The target is a DUF7668 domain-containing protein from Bacteria.

Target sequence: MQRPSLDAAEADIIAFARAWVRFAAQHGLDEALGLIDRRDSDPPWSEAFVRAMSDDHFGDCQTCVITDPDAFSDLGVFAYRYNDDSGFAVDHDLAMNHQRSDFTAQFVFSKTPHGYAIYLEDIHVL

The binder is an antibody Fv, and its starting sequences, heavy-chain and light-chain, were: VH: QVQLQQSGPELEKPGASVKISCKASGYTSKYLLINWVKQSHGKSLEWIGLISIDREITSYNQKFRGKATLTVDKSSSTAYMDLLSLTSEDSAVYFCARGLGGPSELDYWGSGTPVTVSS VL: DIELTQSPAIMSASPGEKVTMTCSASSSVSYIHWYQQKSGTSPKRWIYDTSKLESGVPGRFSGSGSGNSYSLTISSVEAEDDATYYCQQALQAPITFGSGTKVEIK

Predicted complex (target, then binder):
Amino acid sequence: MQRPSLDAAEADIIAFARAWVRFAAQHGLDEALGLIDRRDSDPPWSEAFVRAMSDDHFGDCQTCVITDPDAFSDLGVFAYRYNDDSGFAVDHDLAMNHQRSDFTAQFVFSKTPHGYAIYLEDIHVL
Amino acid sequence: QVQLQQSGPELEKPGASVKISCKASGYTSKYLLINWVKQSHGKSLEWIGLISIDREITSYNQKFRGKATLTVDKSSSTAYMDLLSLTSEDSAVYFCARGLGGPSELDYWGSGTPVTVSS
Amino acid sequence: DIELTQSPAIMSASPGEKVTMTCSASSSVSYIHWYQQKSGTSPKRWIYDTSKLESGVPGRFSGSGSGNSYSLTISSVEAEDDATYYCQQALQAPITFGSGTKVEIK
């Protein structure tokens, strides 16, 4: 997966987030996390961490995984600009366990001299 | 449930600026987005943009870049919209509306702030 | 931008009549929302996700459609249905609304 350049259109930012969610569904979250960056302040993202979060929401979920977003026509994806022009936030709705869910993944795309640093900021229930 | 309280009617002259407010209460999510919508007399609704009180993010309709500026005061949970260089075409009712987790969920609307621009 | 075209712009109906209004999108969308606005008030979300009624919406209302074409139907209008109805898409920024259908009940 190629990261968007600093002069990329907003649509390219959204396309990266979509492609990342698809990759996570196809190859697993741990491999997808290797395609983006991590901060010391981030949650300890892992397959086990997201599964534990999903079990709390769905109950006894034995295979709580992100589902390929292309299987669903109504998953919203929206980009927001930070007020200081430091980058974008992207919200991508998630399907999980082959069904629509109330979970949303939030990404941060932070400008650096070399392109965007990209973080998984949160996965939350709306 | 969220409550959105908008500031009162405004009457201004062409070339002036106006600042209108939308105070949010009863929300618990840091992902609350305040959307702004323009309704001209006899015309459809136009989305201006959105702002988060807690996350300091915005999104603007390109049509309103340079016309509208969205800001927040976190301590009072209040979103603001400044309309610049007013013309008669800016005369409208301006609504704020809640987007919960995204702009697609405009499920609660403020009562609207009428703005009249008259020479 | 995705343009939403509503038809008719204005219609009159007597109590008990069935009314149908349409919303056409300039490109395919997956779903739309409908809003009711009474004179002098703010819009209220009325039907969401094409066909789901908001809490408190009377069962005489229904929504349907897919792709480029959507409709709102009132099976038997009542006096309190006198309002303007707007459709909305929010799959892409900017969020866009239809021009509205004003329903006048005689």
């Amino acid at each position: 997966m190629q990261r968007p350049s600093l002069d990329a259109a907003e649509a390219d930012i959204i396309a990266f987030a979509r492609a990342w969610v698809r990759f996570a569904a196809q190859h697993g979250l741990d491999e997808a996390l290797g395609l983006i960056d991590r901060r010391d302040s981030d949650p300890p993202w892992s397959e086990a961490f997201v599964r534990a979060m999903s079990d709390d929401h769905f109950g006894d979920c034995q295979t709580c995984v992100i589902t390929d977003p292309d299987a669903f026509s109504d998953l919203g994806v929206f980009a927001y600009r930070y007020n200081d022009d430091s980058g974008f936030a992207v919200d991508h709705d998630l399907a999980m366990n082959h069904q629509r869910s109330d979970f949303t993944a939030q990404f941060v795309f932070s400008k650096t001299p070399h392109g965007y640093a990209i973080y998984l900021e949160d996965i939350h229930v709306l | 449930q969220v409550q959105l309280q908008q500031s009162g009617p405004e009457l201004e002259k062409p070339g002036a600026s106006v600042k209108i407010s939308c105070k949010a209460s009863g929300y618990t999510s840091k992902y609350l987005l305040i959307n702004w919508v323009k309704q001209s007399h006899g015309k459809s609704l136009e989305w201006i943009g959105l702002i988060s009180i807690d996350r300091e993010i915005t999104s603007y309709n390109q049509k309103f870049r340079g016309k509208a500026t969205l800001t927040v005061d976190k301590s009072s949970s209040t979103a603001y919209m400044d309309l610049l260089s007013l013309t008669s075409e800016d005369s409208a009712v301006y609504f704020c509306a809640r987007g919960l987790g995204g702009p697609s969920e405009l499920d609660y609307w403020g009562s609207g702030t009428p703005v009249t621009v008259s020479s | 931008d995705i343009e939403l075209t509503q038809s008719p712009a204005i219609m009159s109906a007597s109590p008990g009549e069935k009314v149908t209004m349409t919303c056409s999108a300039s490109s395919s969308v997956s779903y739309i929302h409908w809003y009711q606005q009474k004179s002098g008030t703010s819009p209220k979300r009325w039907i969401y996700d094409t066909s789901k009624l908001e809490s408190g919406v009377p069962g005489r209302f229904s929504g349907s459609g897919s792709g480029n074409s959507y409709s709102l139907t009132i099976s038997s209008v009542e006096a309190e249905d006198d309002a303007t109805y707007y459709c909305q898409q929010a799959l892409q920024a900017p969020i866009t609304f239809g021009s509205g259908t004003k329903v006048e009940i005689k």

Everything I'll describe, the structures as well as the outcomes, was computed and not measured at the bench. Residues are numbered sequentially along each chain.

The first variant carried two mutations, heavy-chain Y31M and light-chain A93S. Heavy-chain Y31, in CDR-H1, hydrogen-bonded to target D122 and packed against target H124. Light-chain A93, in CDR-L3, packed against target F78. With both changes in place, the modelled interaction got weaker, and the baseline stayed as it was. Neither new residue could be placed reliably against the target. Methionine has no aromatic ring or hydroxyl, and serine is more polar than alanine, so either swap could have hurt; made together, they can't be told apart.

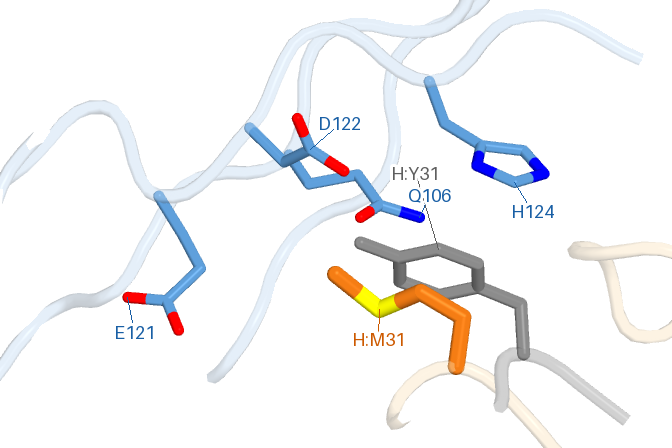
Heavy-chain Y31M, with the old side chain in gray, the new one in orange and target residues Q106, E121, D122 and H124 in blue. The close-ups each come from a single predicted structure, whose polar contacts are dashed; the text counts only contacts that most of the models share.

Next came another pair, heavy-chain E56Y and L100G. E56, in CDR-H2, made two hydrogen bonds to target N83, both through its own backbone. L100, in CDR-H3, only grazed target L126. This variant also lost ground: its modelled interaction was weaker than the baseline's, so neither mutation was kept. The model gave no dependable placement for Y56 or G100. Glycine takes away leucine's greasy side chain and adds flexibility, while tyrosine brings bulk to position 56. Again, the pair doesn't say which mattered.

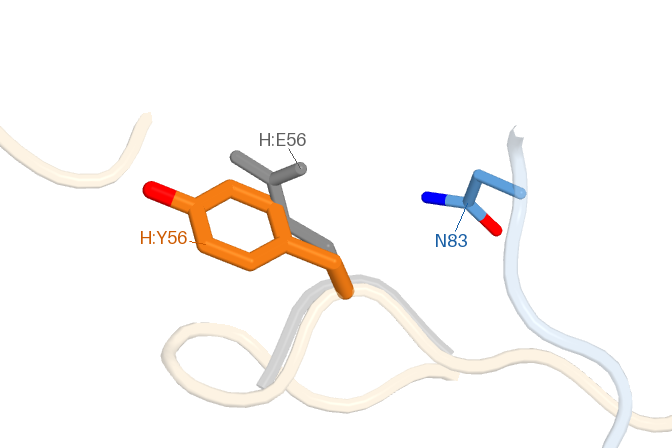
Heavy-chain E56Y, drawn with target N83.

The third variant had a single mutation, heavy-chain G102R. G102 sits in CDR-H3, and in the baseline it had no lasting contact with the target. Here the modelled interaction became far stronger, and R102 was carried into the new baseline. The arginine formed a salt bridge with target D93, hydrogen-bonded to target T104 and packed against target L126. Elsewhere, heavy-chain R55 gained a hydrogen bond to target Q106. The likely reason is charge: this side of the target displays several acidic residues, and a long, positive side chain could reach one where glycine had nothing to offer.

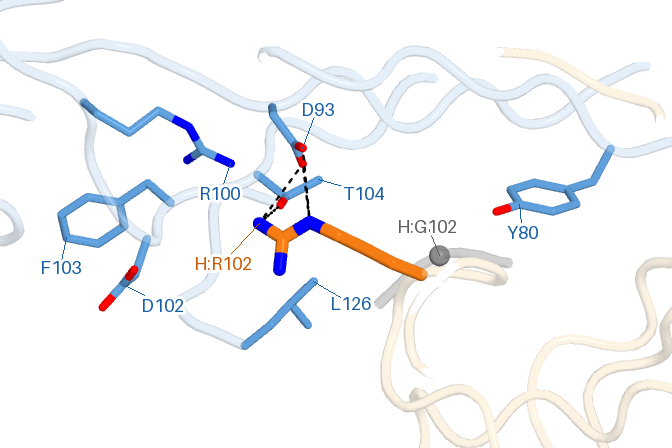
Heavy-chain G102R, with target residues Y80, D93, R100, D102, F103, T104 and L126.

Then the neighboring position was changed, with heavy-chain G101Y. G101, also in CDR-H3, lightly brushed target Y80, D91 and L126. The modelled interaction weakened, and the glycine stayed. Y101 did pack against target L126, and light-chain S30 picked up a hydrogen bond to the backbone of target D74. But heavy-chain Y31 no longer packed against L126, and light-chain Y31 let go of D74. One reading is that the bulky new ring displaced contacts that were already there, so that it swapped partners more than it added them.

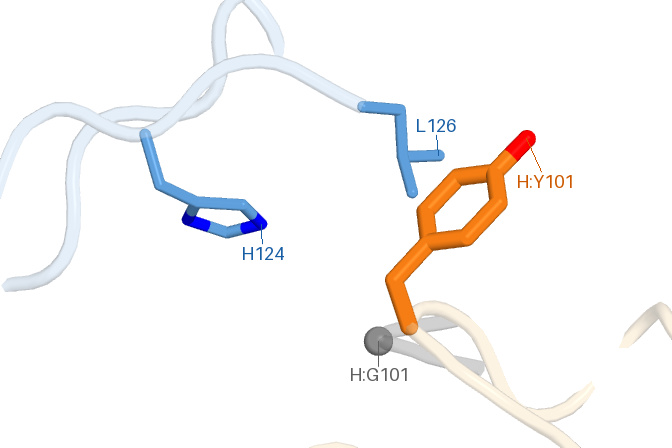
Heavy-chain G101Y, beside target residues H124 and L126.

Back in CDR-H2, the next variant carried heavy-chain I57Y. I57 packed against target Y80, R81 and Y82. This time the modelled interaction got stronger, and Y57 joined the baseline. The tyrosine still packed against Y80 and Y82, reached target A89 as well, and hydrogen-bonded to target Q106. There was some reshuffling around it. Heavy-chain T58 gained a side-chain hydrogen bond to the backbone of target R81, and the backbone of heavy-chain L70 gained one to target N83. In exchange, R55 lost its salt bridge with target D91, E56 lost one of its two backbone hydrogen bonds to N83, and Y31 lost its packing on L126. Tyrosine probably suited this spot because it offers a broad aromatic face to the target's tyrosines and a polar group to Q106, where isoleucine is only greasy.

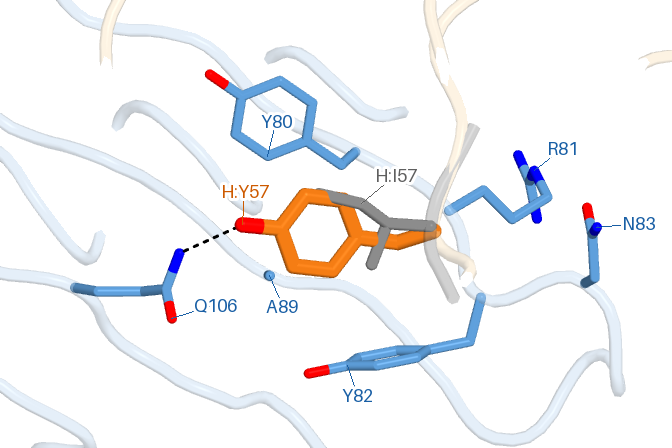
Heavy-chain I57Y, with target residues Y80, R81, Y82, N83, A89 and Q106.

The following variant returned to CDR-H1 with heavy-chain Y31K. In the current baseline, Y31 hydrogen-bonded to target D122 and packed against both D122 and target H124. The lysine made the modelled interaction weaker, and Y31 was retained. K31 formed a salt bridge with target D91, so the positive charge did find an acid. It seems that this didn't make up for the lost aromatic packing and the lost bond to D122.

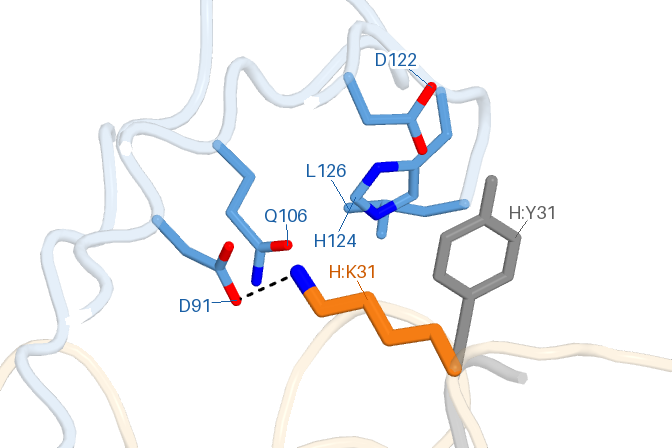
Heavy-chain Y31K, with target residues D91, Q106, D122, H124 and L126.

Next was heavy-chain T58P, in CDR-H2. T58 paired backbone to backbone with target R81, and its side chain also hydrogen-bonded to R81's backbone. The modelled interaction became far weaker, and the threonine stayed in the baseline. P58 had no reliable placement. Proline is rigid and lacks the backbone N–H of other residues, which probably makes it a poor fit where the backbone itself holds on to the target.

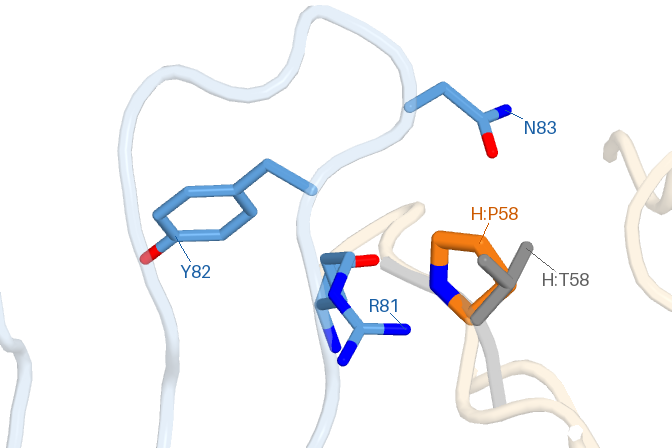
Heavy-chain T58P, with target residues R81, Y82 and N83.

Over on the light chain, the next mutation was S30Y, in CDR-L1. S30 hydrogen-bonded to target S73, through both its side chain and its backbone, and packed against S73 and target D74. The modelled interaction was essentially unchanged, and the baseline kept its serine. Y30 packed against D74 but had no hydrogen bond to S73. Perhaps the larger surface of the tyrosine offset the lost polar contacts.

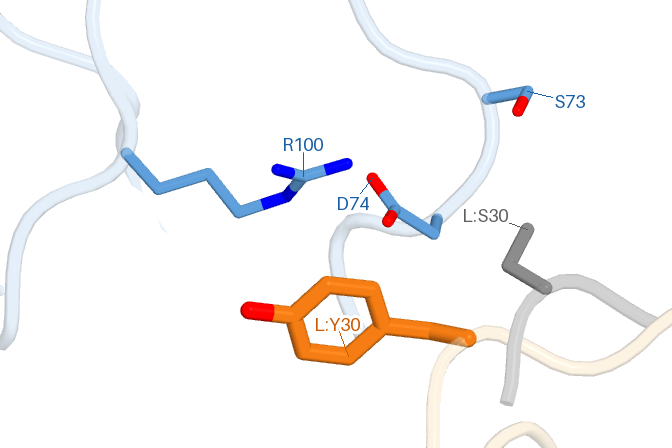
Light-chain S30Y, with target residues S73, D74 and R100.

Heavy-chain position 58 came up again, now as T58E. The threonine's contacts were the same two as before, both to the backbone of target R81. The glutamate variant had a weaker modelled interaction, and T58 remained. E58 kept the backbone-to-backbone pairing with R81 but lost the side-chain hydrogen bond. Around it, E56 regained a backbone hydrogen bond to target N83 while L70 lost its own, and light-chain S30 gained one to the backbone of D74. A longer, charged side chain apparently couldn't stand in for the small hydroxyl of threonine.

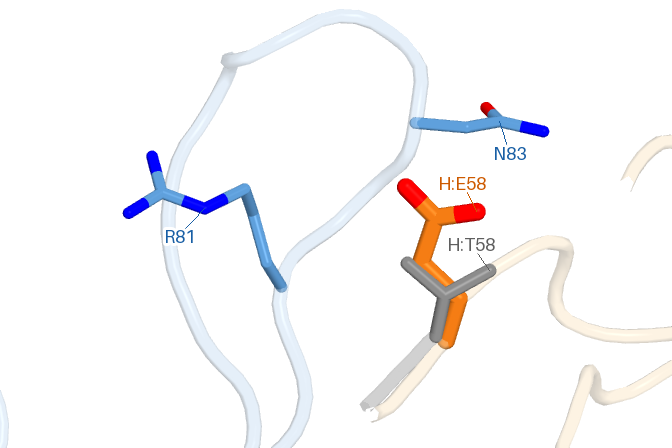
Heavy-chain T58E, with target residues R81 and N83.

Then came heavy-chain P103L, in CDR-H3. P103 packed against target F78. The modelled interaction weakened, and the proline was kept. L103 made no lasting contact with the target, even though leucine is greasy too. Light-chain S30 also changed partners, losing its side-chain bond to S73 and gaining one to the backbone of D74. The missing contact with F78 may have contributed, but these shifts don't settle the matter.

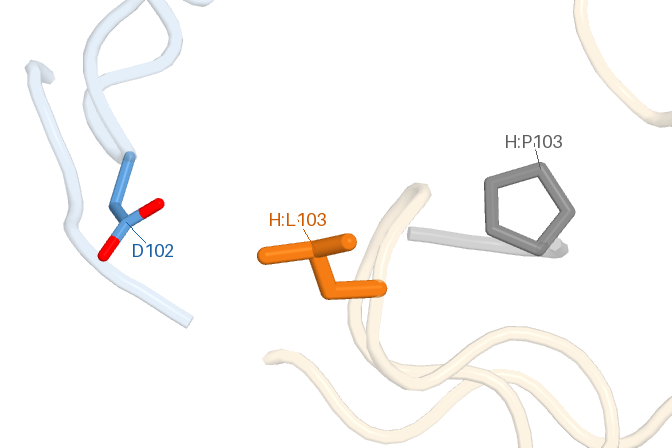
Heavy-chain P103L, the old binder laid onto the new pose, with target residue D102.

Heavy-chain Y31 was then replaced by tryptophan, Y31W. As before, the tyrosine hydrogen-bonded to target D122 and packed against D122 and target H124. The modelled interaction came out level with the baseline, and Y31W was not adopted. W31 packed against D122, H124 and target Q106, but the hydrogen bond to D122 was gone. Light-chain S30 lost its bond to S73, while heavy-chain R102 no longer sat close to the like-charged target R100. Set beside the lysine variant, this suggests that an aromatic ring is what position 31 needs most, and that a larger one can compensate for the lost hydrogen bond.

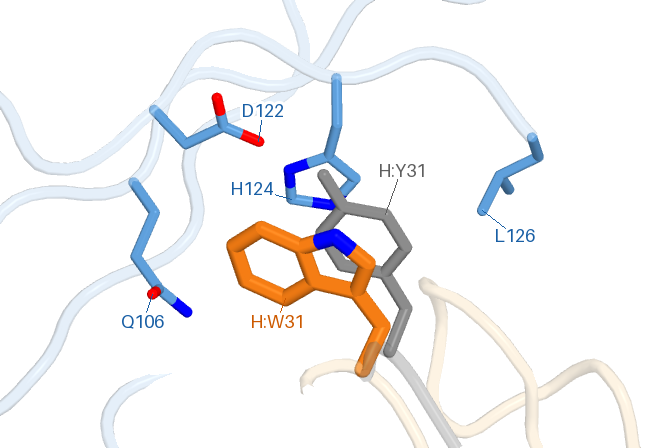
Heavy-chain Y31W, with target residues Q106, D122, H124 and L126.

The next variant paired heavy-chain T58S with light-chain A90G. T58 still made its two contacts with the backbone of target R81. A90, in CDR-L3, just touched target F78. Together, these mutations made the modelled interaction stronger, and both entered the baseline. S58 kept the backbone pairing with R81, and its side chain now hydrogen-bonded to target N83. G90 touched F78 as lightly as the alanine had, and light-chain S30 lost its bond to S73. Serine keeps a small hydroxyl, which fits the pattern at position 58, but the two mutations were never separated, so the gain belongs to the pair.

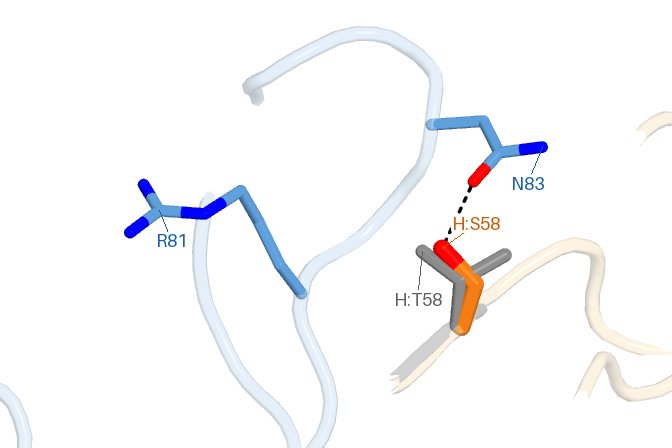
Heavy-chain T58S, with target residues R81 and N83.

Another pair followed, heavy-chain P103R and light-chain L91K. P103 packed against target F78, and L91, in CDR-L3, packed against target D74. The modelled interaction held steady, and the baseline was left alone. R103 formed a salt bridge with target D102. K91 packed against D74, L75 and G76 of the target and hydrogen-bonded to the backbones of S73 and V77. Heavy-chain W47 and L50 moved onto F78, and Y31 onto target L126, but R102 lost its packing on L126. Positive charge suits an acidic neighborhood, yet the new contacts brought no overall gain, possibly because others were given up for them.

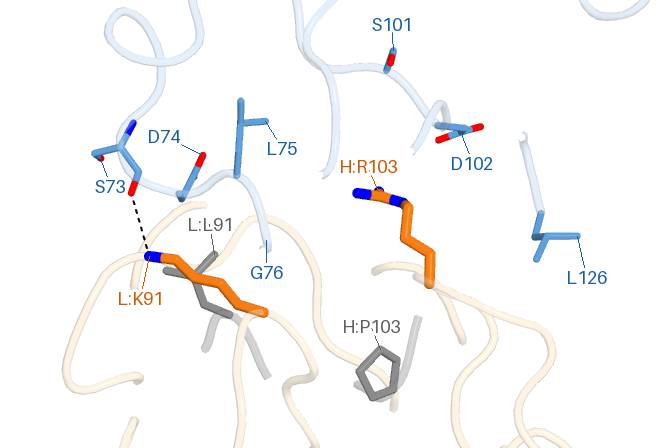
Light-chain L91K and heavy-chain P103R, with target residues S73, D74, L75, G76, S101, D102 and L126.

Heavy-chain P103R was also tried alone, with P103 again starting from its packing on target F78. The modelled interaction was once more about as strong as the baseline's, and the proline stayed. Without K91, R103 made no salt bridge and lay near target R100, which carries the same charge. That should be unfavorable, so the contacts don't explain the even result.

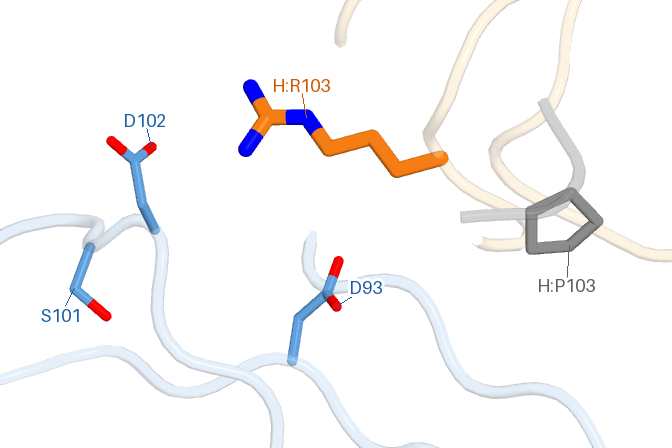
Heavy-chain P103R, the old binder laid onto the new pose, with target residues D93, S101 and D102.

In the next variant, heavy-chain E56W, the residue being replaced had a single backbone-to-backbone hydrogen bond with target N83. The modelled interaction grew weaker, and E56 was kept. W56 held that bond and added a second from its backbone to N83, while W47 and L50 gained packing on target F78. On contacts alone this looks like an improvement, so they don't account for the loss.

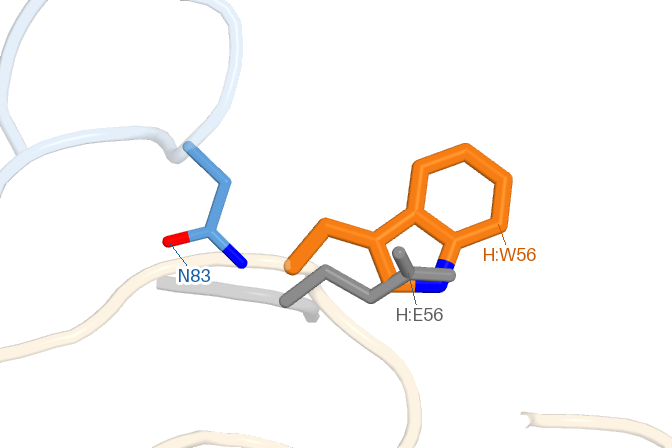
Heavy-chain E56W, with target N83.

That left the variant with heavy-chain G102R, I57Y and T58S and light-chain A90G as the best overall, with a modelled interaction far stronger than the starting design's. Its sequences were: VH: QVQLQQSGPELEKPGASVKISCKASGYTSKYLLINWVKQSHGKSLEWIGLISIDREYSSYNQKFRGKATLTVDKSSSTAYMDLLSLTSEDSAVYFCARGLGRPSELDYWGSGTPVTVSS VL: DIELTQSPAIMSASPGEKVTMTCSASSSVSYIHWYQQKSGTSPKRWIYDTSKLESGVPGRFSGSGSGNSYSLTISSVEAEDDATYYCQQGLQAPITFGSGTKVEIK

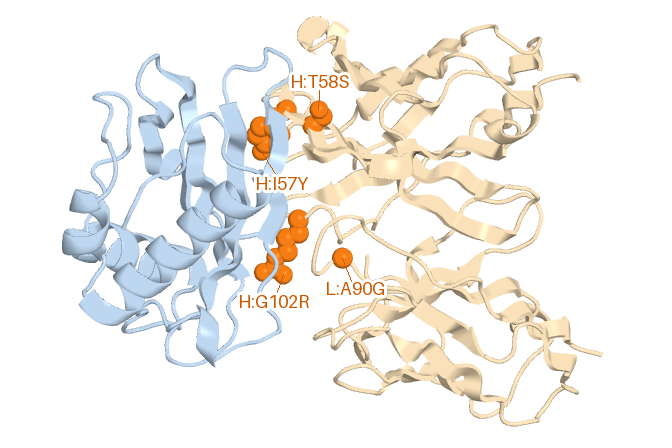
The whole final complex, target in pale blue and binder in pale orange, with the side chains that differ from the start as orange spheres.

So what does this target want from a binder? The predictions favor a heavy chain that does most of the work. At position 102, they favor a long, positive side chain that can reach target D93, and this was the largest single gain. At 57, they favor tyrosine, which packs against target Y80 and Y82 and hydrogen-bonds to Q106. At 31, they favor an aromatic residue near D122 and H124: tyrosine and tryptophan came out level, and lysine was worse. At 58, they favor a small side chain with a hydroxyl beside R81 and N83; proline and glutamate both cost strength, though serine's advantage over threonine was only seen together with A90G. At 56, glutamate is best left alone, since tryptophan weakened the prediction and tyrosine did so alongside L100G. At 101, glycine was preferred to a bulky tyrosine. Position 103 accepts proline or arginine, but not leucine. The light chain plays a supporting part around S73, D74 and F78, where S30Y made no real difference, and L91K brought no gain in the one pairing where it was tried.